Q: A tyrosine sits among leucines and lysines on this target's helical face. What are the two proteins?

A: The target is an NADPH-dependent FMN reductase-like domain-containing protein from Carboxydothermus, and the design is a 92-residue minibinder. All structures and binding effects here are computational predictions, with no experimental measurements behind them.

Q: The target sequence is: MAVANSLKYLILSTSPRIGGNSDTAARYVETLLKAKGDGVFLNTSRKKINPCLGCNLCSRDGRCVQKDDMAEIYELLPQINYLVIASPIYAMGLCAQAKAIIDRLQPYWAQKYLLKQSEMQQKRRKGLYLLTAGTNFNTVFTGAEITLKYLNNVLEVEEFRIVGFKNLEEKGEIKKDPNNFNRILEAINQMGVS

The starting binder, our first incumbent, is: GEAAALERKELEAIGQIGLIRLDIDDLEEEMEKGEGDPEETKRRMEERIEQLIAIREQYRDYPAVRRVAQEHLAEVLRANRALFPDYLVHLN

Here is the predicted structure of the unmutated complex.
Amino acid sequence: MAVANSLKYLILSTSPRIGGNSDTAARYVETLLKAKGDGVFLNTSRKKINPCLGCNLCSRDGRCVQKDDMAEIYELLPQINYLVIASPIYAMGLCAQAKAIIDRLQPYWAQKYLLKQSEMQQKRRKGLYLLTAGTNFNTVFTGAEITLKYLNNVLEVEEFRIVGFKNLEEKGEIKKDPNNFNRILEAINQMGVS
Amino acid sequence: GEAAALERKELEAIGQIGLIRLDIDDLEEEMEKGEGDPEETKRRMEERIEQLIAIREQYRDYPAVRRVAQEHLAEVLRANRALFPDYLVHLN
Repeated sequence: MAVANSLKYLILSTSPRIGGNSDTAARYVETLLKAKGDGVFLNTSRKKINPCLGCNLCSRDGRCVQKDDMAEIYELLPQINYLVIASPIYAMGLCAQAKAIIDRLQPYWAQKYLLKQSEMQQKRRKGLYLLTAGTNFNTVFTGAEITLKYLNNVLEVEEFRIVGFKNLEEKGEIKKDPNNFNRILEAINQMGVS
Repeated sequence: GEAAALERKELEAIGQIGLIRLDIDDLEEEMEKGEGDPEETKRRMEERIEQLIAIREQYRDYPAVRRVAQEHLAEVLRANRALFPDYLVHLN
């Protein structure tokens, strides 16, 4: 019998609209992950997470001075080994709500590169990134991919999958093709949950 | 050793539960907004409830599938208690 440690996940559904295509993908992932582990699902539209202020105070101790709902994410991130981010593509990149969270990871960049002692380095993480776009532009995910590379580095994500969905113009459209969900299931299967 | 990786058959069954739950979410929204024919919406929700029960029974030898099916079934029945009184035995 394998030791059960231990899927511990965090799902960030970052769309400003609950029930949209990326949120639907995230809810499907939650069902798959809850079968074997524990975790938290957060809709960012229900959280007050301010943008990074650019103050650089985290360079001193690796902690952000702002007091808002990002505190919950800071508490969870060191504990998890599986990170899911779901975002629509707006203006050729991650939505503003996702980008605000990622900008607020600057304390971990400071821990890793300035303080040389990052709490993220205590665990290995897998990442699953669900991206939905209304168009079929060949490069529609490129900006998001670049930003997620930064996130992978500062959160010590060592294995990841991106599942991108093009031509999803209306709410609910991801459900019209069952193969969309088979692509998610296959990504999780290939990466494993432990 | 390590936590057992999800068996492919197990993962596929959990995926079916996930799709059924997404359908129920849509039907609950239709009912809340007063969209469509409420009798037909209720009938379609009942079909999905029956599917969850069937998966729970079909996969009773897979504890993770049974647990996830039961969790979703309970969530649906608690949220829709007045619509499905005959199904409330499944809350335990």

The first step is p.Val68Lys, in binder helix 3, where valine rests against target Lys34 and Ala35. Does it make the binder stick better?

A: No, predicted binding is far worse. The lysine finds no steady partner, the pose shifts, and binder Arg67 loses its hydrogen bonds to the target backbone. A positive charge probably sits poorly beside target Lys34.

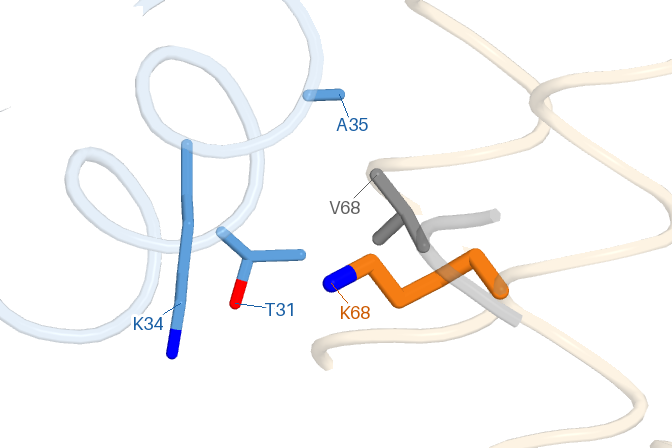
The p.Val68Lys site, with the old side chain gray, the new one orange, and target Thr31, Lys34 and Ala35 blue. Dashes in these pictures mark polar contacts in a single prediction; some don't hold up in repeat predictions, and the text doesn't count them.

Q: In binder helix 1, Leu19 lies against target Tyr28 and Phe181. Would skipping p.Leu19Phe mean missing a better binder?

A: No, predicted binding declines sharply. No reliable pose emerges, perhaps because another ring cannot fit against those aromatics.

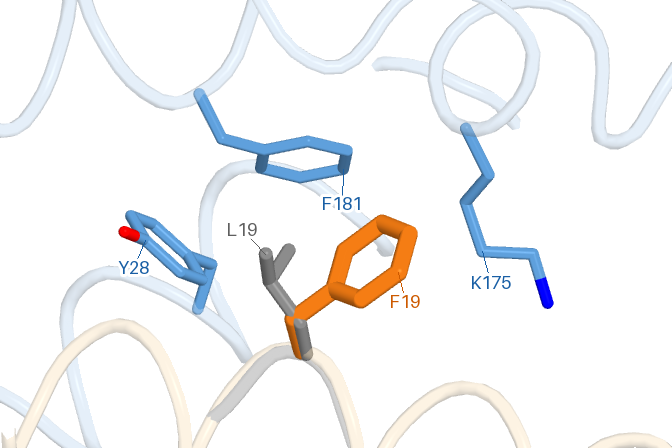
Mutation p.Leu19Phe beside target Tyr28, Lys175 and Phe181.

Q: Binder Ala3, early in helix 1, has no steady target contact. Does p.Ala3Glu enhance affinity?

A: No, computed affinity is comparable. Glutamate finds no partner either, and the incumbent stays.

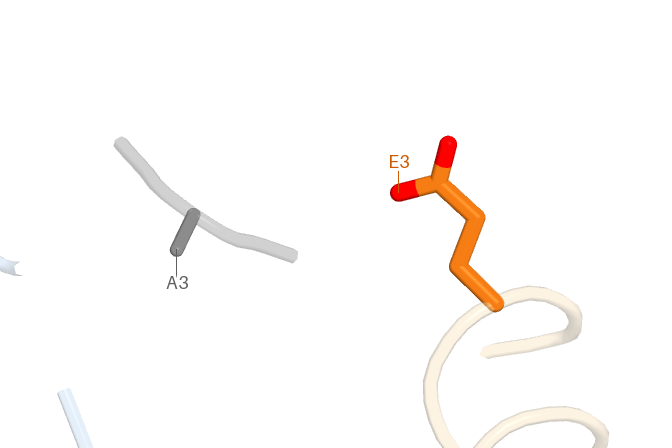
Mutation p.Ala3Glu, with the old binder laid onto the new pose and no target residue nearby.

Q: Binder Leu22 touches target Thr24, Tyr28 and Phe181, and its backbone hydrogen-bonds to Lys175. Does p.Leu22Gln improve binding?

A: No, predicted binding worsens. In a shifted pose, glutamine touches target Thr24 and Arg27 and bonds to the Thr24 backbone. That apparently cannot replace nonpolar packing against the rings.

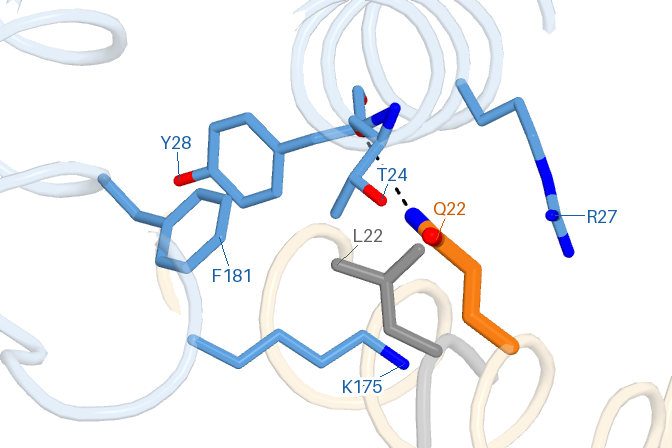
Mutation p.Leu22Gln among target Thr24, Arg27, Tyr28, Lys175 and Phe181.

Q: Binder Ile14 meets target Thr31, Leu32 and Ala35. Is p.Ile14Tyr worth keeping?

A: No, modelled binding falls steeply. Tyrosine lies against target Ala35 and Lys36, leaving Thr31 and Leu32, which suggests it is too large for the original space.

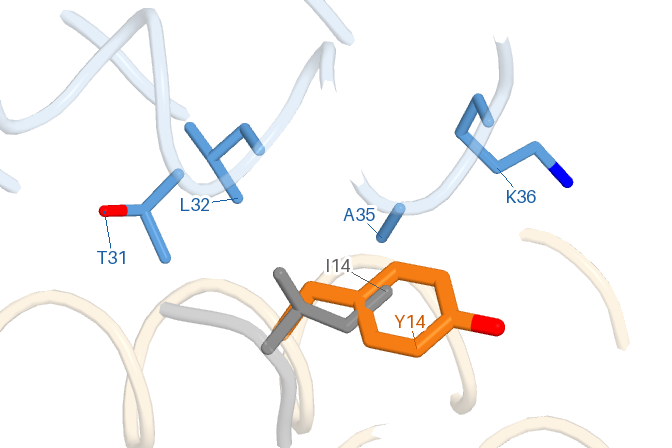
Mutation p.Ile14Tyr beside target Thr31, Leu32, Ala35 and Lys36.

Q: Binder Glu2 has no steady partner, and Gly18 grazes target Tyr28 and Thr31. Does p.Glu2Leu with p.Gly18Gln enhance affinity?

A: No, predicted affinity is greatly diminished. Leu2 stays unengaged, while Gln18 packs against both target residues and hydrogen-bonds to Thr31. However, the pose shifts, and binder Leu11 and Leu22 lose some packing. Glutamine may wedge the helix away, though neither mutation is tested alone.

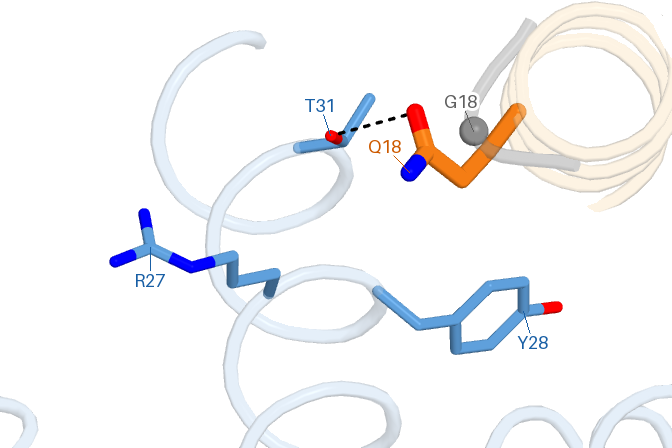
Mutation p.Gly18Gln beside target Arg27, Tyr28 and Thr31.

Q: Binder Glu12 only brushes target Leu185. Does p.Glu12Tyr make it stick better?

A: No, expected binding is worse. Tyrosine packs against target Leu185 and hydrogen-bonds to Glu186, but binder Leu11 leaves target Leu32, and binder His72 loses its bond to target Thr31. The local gain seems to cost fit elsewhere.

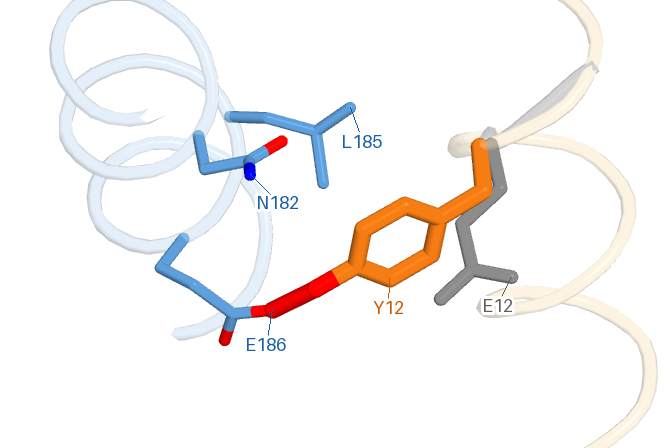
Mutation p.Glu12Tyr beside target Asn182, Leu185 and Glu186.

Q: Binder Glu7, in helix 1, and Glu39, in helix 2, lack steady target contacts. Would skipping p.Glu7Ala with p.Glu39Gly mean missing a better binder?

A: Yes, the pair is predicted to bind better and joins the incumbent. Neither new residue steadily touches the target, and binder His72 loses its bond to target Thr31. The contacts don't explain the gain, and neither mutation can be credited alone.

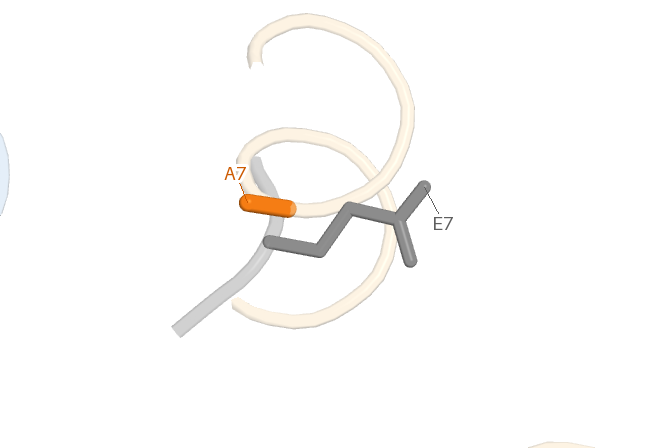
Mutation p.Glu7Ala, with no target residue close enough to draw.

Q: Binder Leu22 now touches target Thr24, Arg27, Tyr28, Lys175 and Phe181, while binder Glu29 forms a salt bridge with target Lys171. Does p.Leu22Ile with p.Glu29Asp enhance affinity over the incumbent?

A: No, computed affinity is diminished. Isoleucine misses target Arg27 and Phe181, and aspartate loses the bridge. Either altered branching or shorter reach could be responsible.

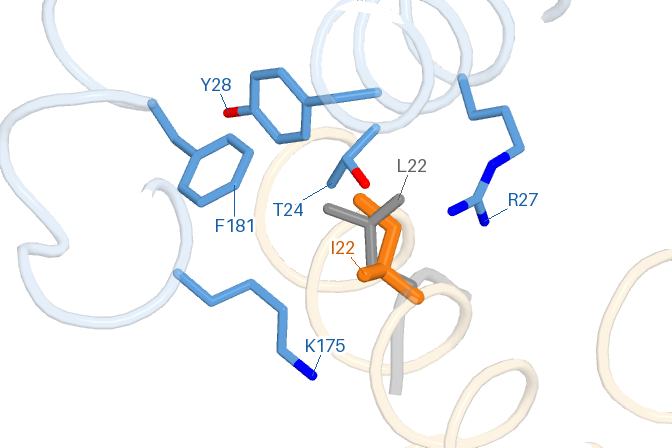
Mutation p.Leu22Ile among target Thr24, Arg27, Tyr28, Lys175 and Phe181.

Q: Binder Gly15 skims target Tyr28, Leu32 and Leu185, and binder Val68 still meets target Lys34 and Ala35. Does p.Gly15Met with p.Val68Tyr improve binding?

A: No, predicted binding is far worse, with no dependable pose. Both mutations add bulk, so crowding at either position is plausible.

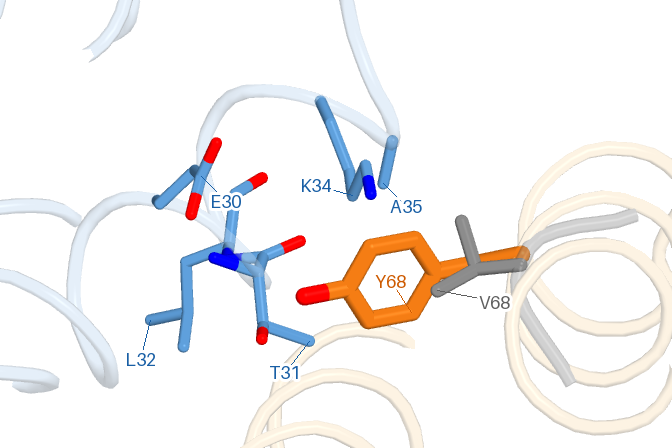
Mutation p.Val68Tyr laid onto the earlier pose, beside target Glu30, Thr31, Leu32, Lys34 and Ala35.

Q: Is p.Gly15Leu with p.Leu22Asp worth keeping? Both old residues sit by target Tyr28.

A: No, modelled binding declines steeply, and the binder cannot be placed with confidence. Leucine may crowd the glycine's spot, aspartate may bury a charge against the aromatics, or both.

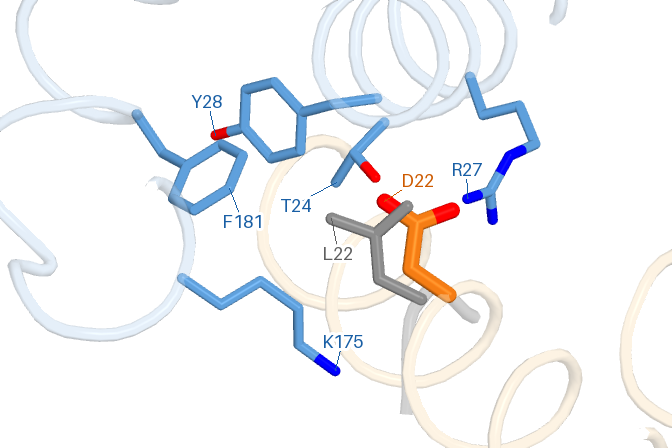
Mutation p.Leu22Asp laid onto the earlier pose, among target Thr24, Arg27, Tyr28, Lys175 and Phe181.

Q: Binder Leu19 covers target Tyr28 and Phe181, and binder Asp23 pairs with target Lys175. Does p.Leu19Gly with p.Asp23Leu enhance affinity?

A: No, predicted affinity is much diminished. Glycine hardly reaches Tyr28, leucine has no steady partner, and the bridge to target Lys171 also goes. Lost packing and lost charge pairing may both contribute.

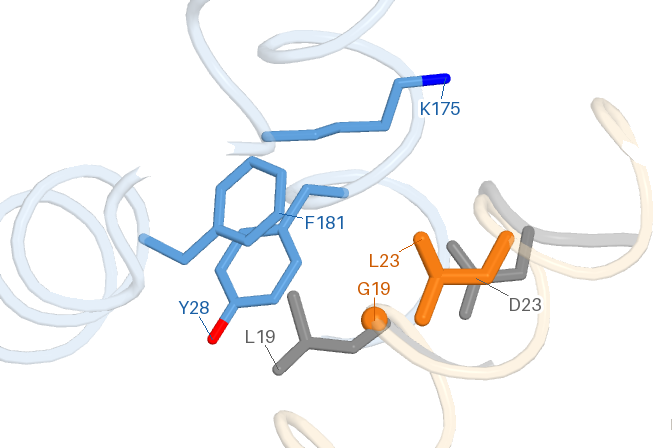
Mutations p.Leu19Gly and p.Asp23Leu beside target Tyr28, Lys175 and Phe181.

Q: Binder Glu10 forms a salt bridge with target Lys36. Does p.Glu10Met make it stick better?

A: No, computed binding worsens. Methionine makes no lasting contact. Binder His72 regains its bond to target Thr31, but the lost bridge probably matters more.

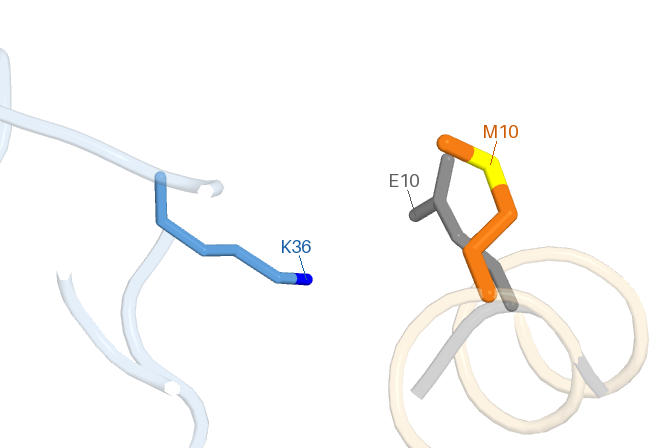
Mutation p.Glu10Met beside target Lys36.

Q: The next step is p.Ile14Ala, where isoleucine touches target Thr31, Leu32 and Ala35. Would skipping it mean missing a better binder?

A: Yes, it is predicted to bind better and enters the incumbent. Alanine touches only Leu32, but the binder's Ala7 backbone now bonds to target Lys36, and its His72 to target Thr31, although its Arg67 releases target Ala35. A smaller side chain may let the helices settle better, consistent with tyrosine's result here.

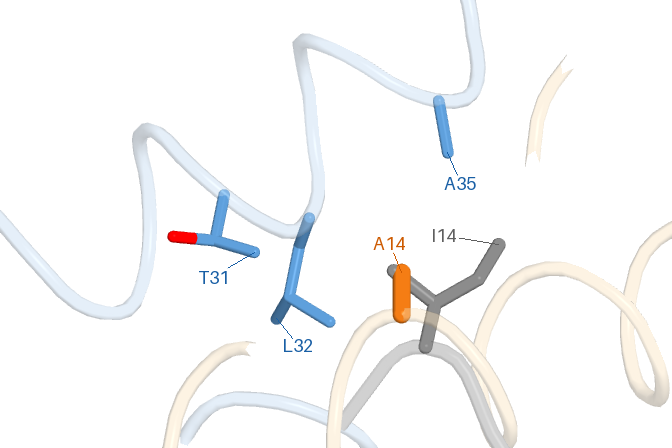
Mutation p.Ile14Ala beside target Thr31, Leu32 and Ala35.

Q: The binder's Glu30, in helix 1, has no steady target partner. Does p.Glu30Ala enhance affinity?

A: Yes, predicted affinity is enhanced, and the mutation is carried forward. Alanine has no partner either, and binder Leu22 loses its backbone bond to target Lys175, so the contacts leave this gain unexplained.

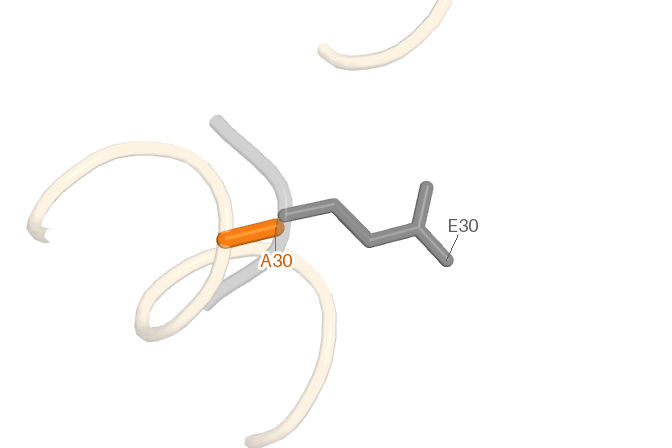
Mutation p.Glu30Ala, with no target residue close enough to draw.

Q: Binder Glu29 still pairs with target Lys171. Does p.Glu29Asp alone improve binding?

A: No, predicted binding stays roughly level, and the incumbent stands. Aspartate scarcely reaches Lys171, so that bridge looks dispensable. This points to p.Leu22Ile as the likelier cause of the earlier pair's decline, though the background has changed.

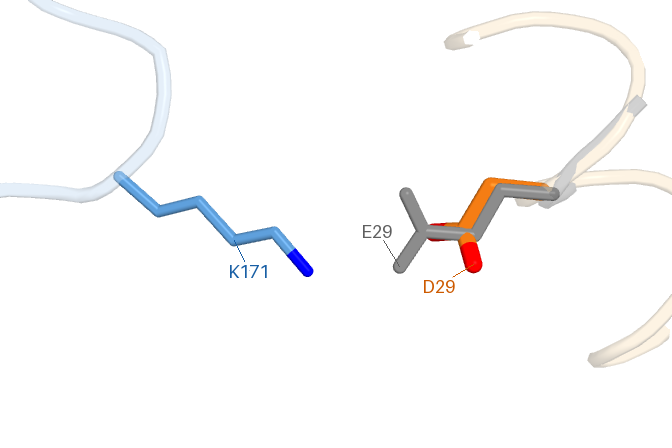
Mutation p.Glu29Asp beside target Lys171.

Q: Binder Leu11 nestles among target Leu32, Lys36, Leu185, Ile188 and Asn189. Is p.Leu11Tyr worth keeping?

A: No, modelled binding declines sharply. Tyrosine keeps those neighbours except Asn189, but binder Ala7 and Arg21 lose hydrogen bonds to target Lys36 and Arg27, respectively. The larger ring probably disturbs how helix 1 sits.

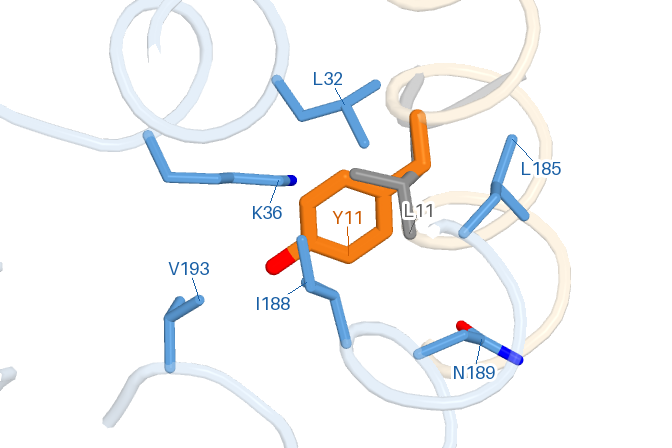
Mutation p.Leu11Tyr among target Leu32, Lys36, Leu185, Ile188, Asn189 and Val193.

Q: Which design is best overall?

A: The one carrying p.Glu7Ala, p.Ile14Ala, p.Glu30Ala and p.Glu39Gly, predicted to bind far better than the start: GEAAALARKELEAAGQIGLIRLDIDDLEEAMEKGEGDPGETKRRMEERIEQLIAIREQYRDYPAVRRVAQEHLAEVLRANRALFPDYLVHLN

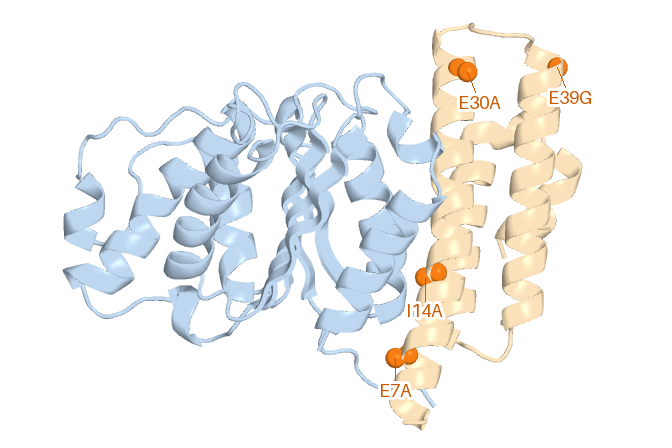
The final complex, with the target pale blue, the binder pale orange, and side chains that differ from the start as orange spheres.

Q: What does this target want from a binder?

A: The predictions favor a helix carrying leucines at 11, 19 and 22. Leu11 fits among target Leu32, Leu185 and Ile188, while the other two cover target Tyr28 and Phe181. Between them, they favor alanine at binder position 14 and probably glycine at 15 and 18, though those glycines change only alongside other mutations.

Around that core, they favor binder Glu10 facing target Lys36, probably Asp23 facing target Lys175, and a compact valine at binder position 68 against target Lys34 and Ala35. They disfavor aromatic rings at binder positions 11, 12, 14 and 19, polar side chains at 22, and lysine at 68.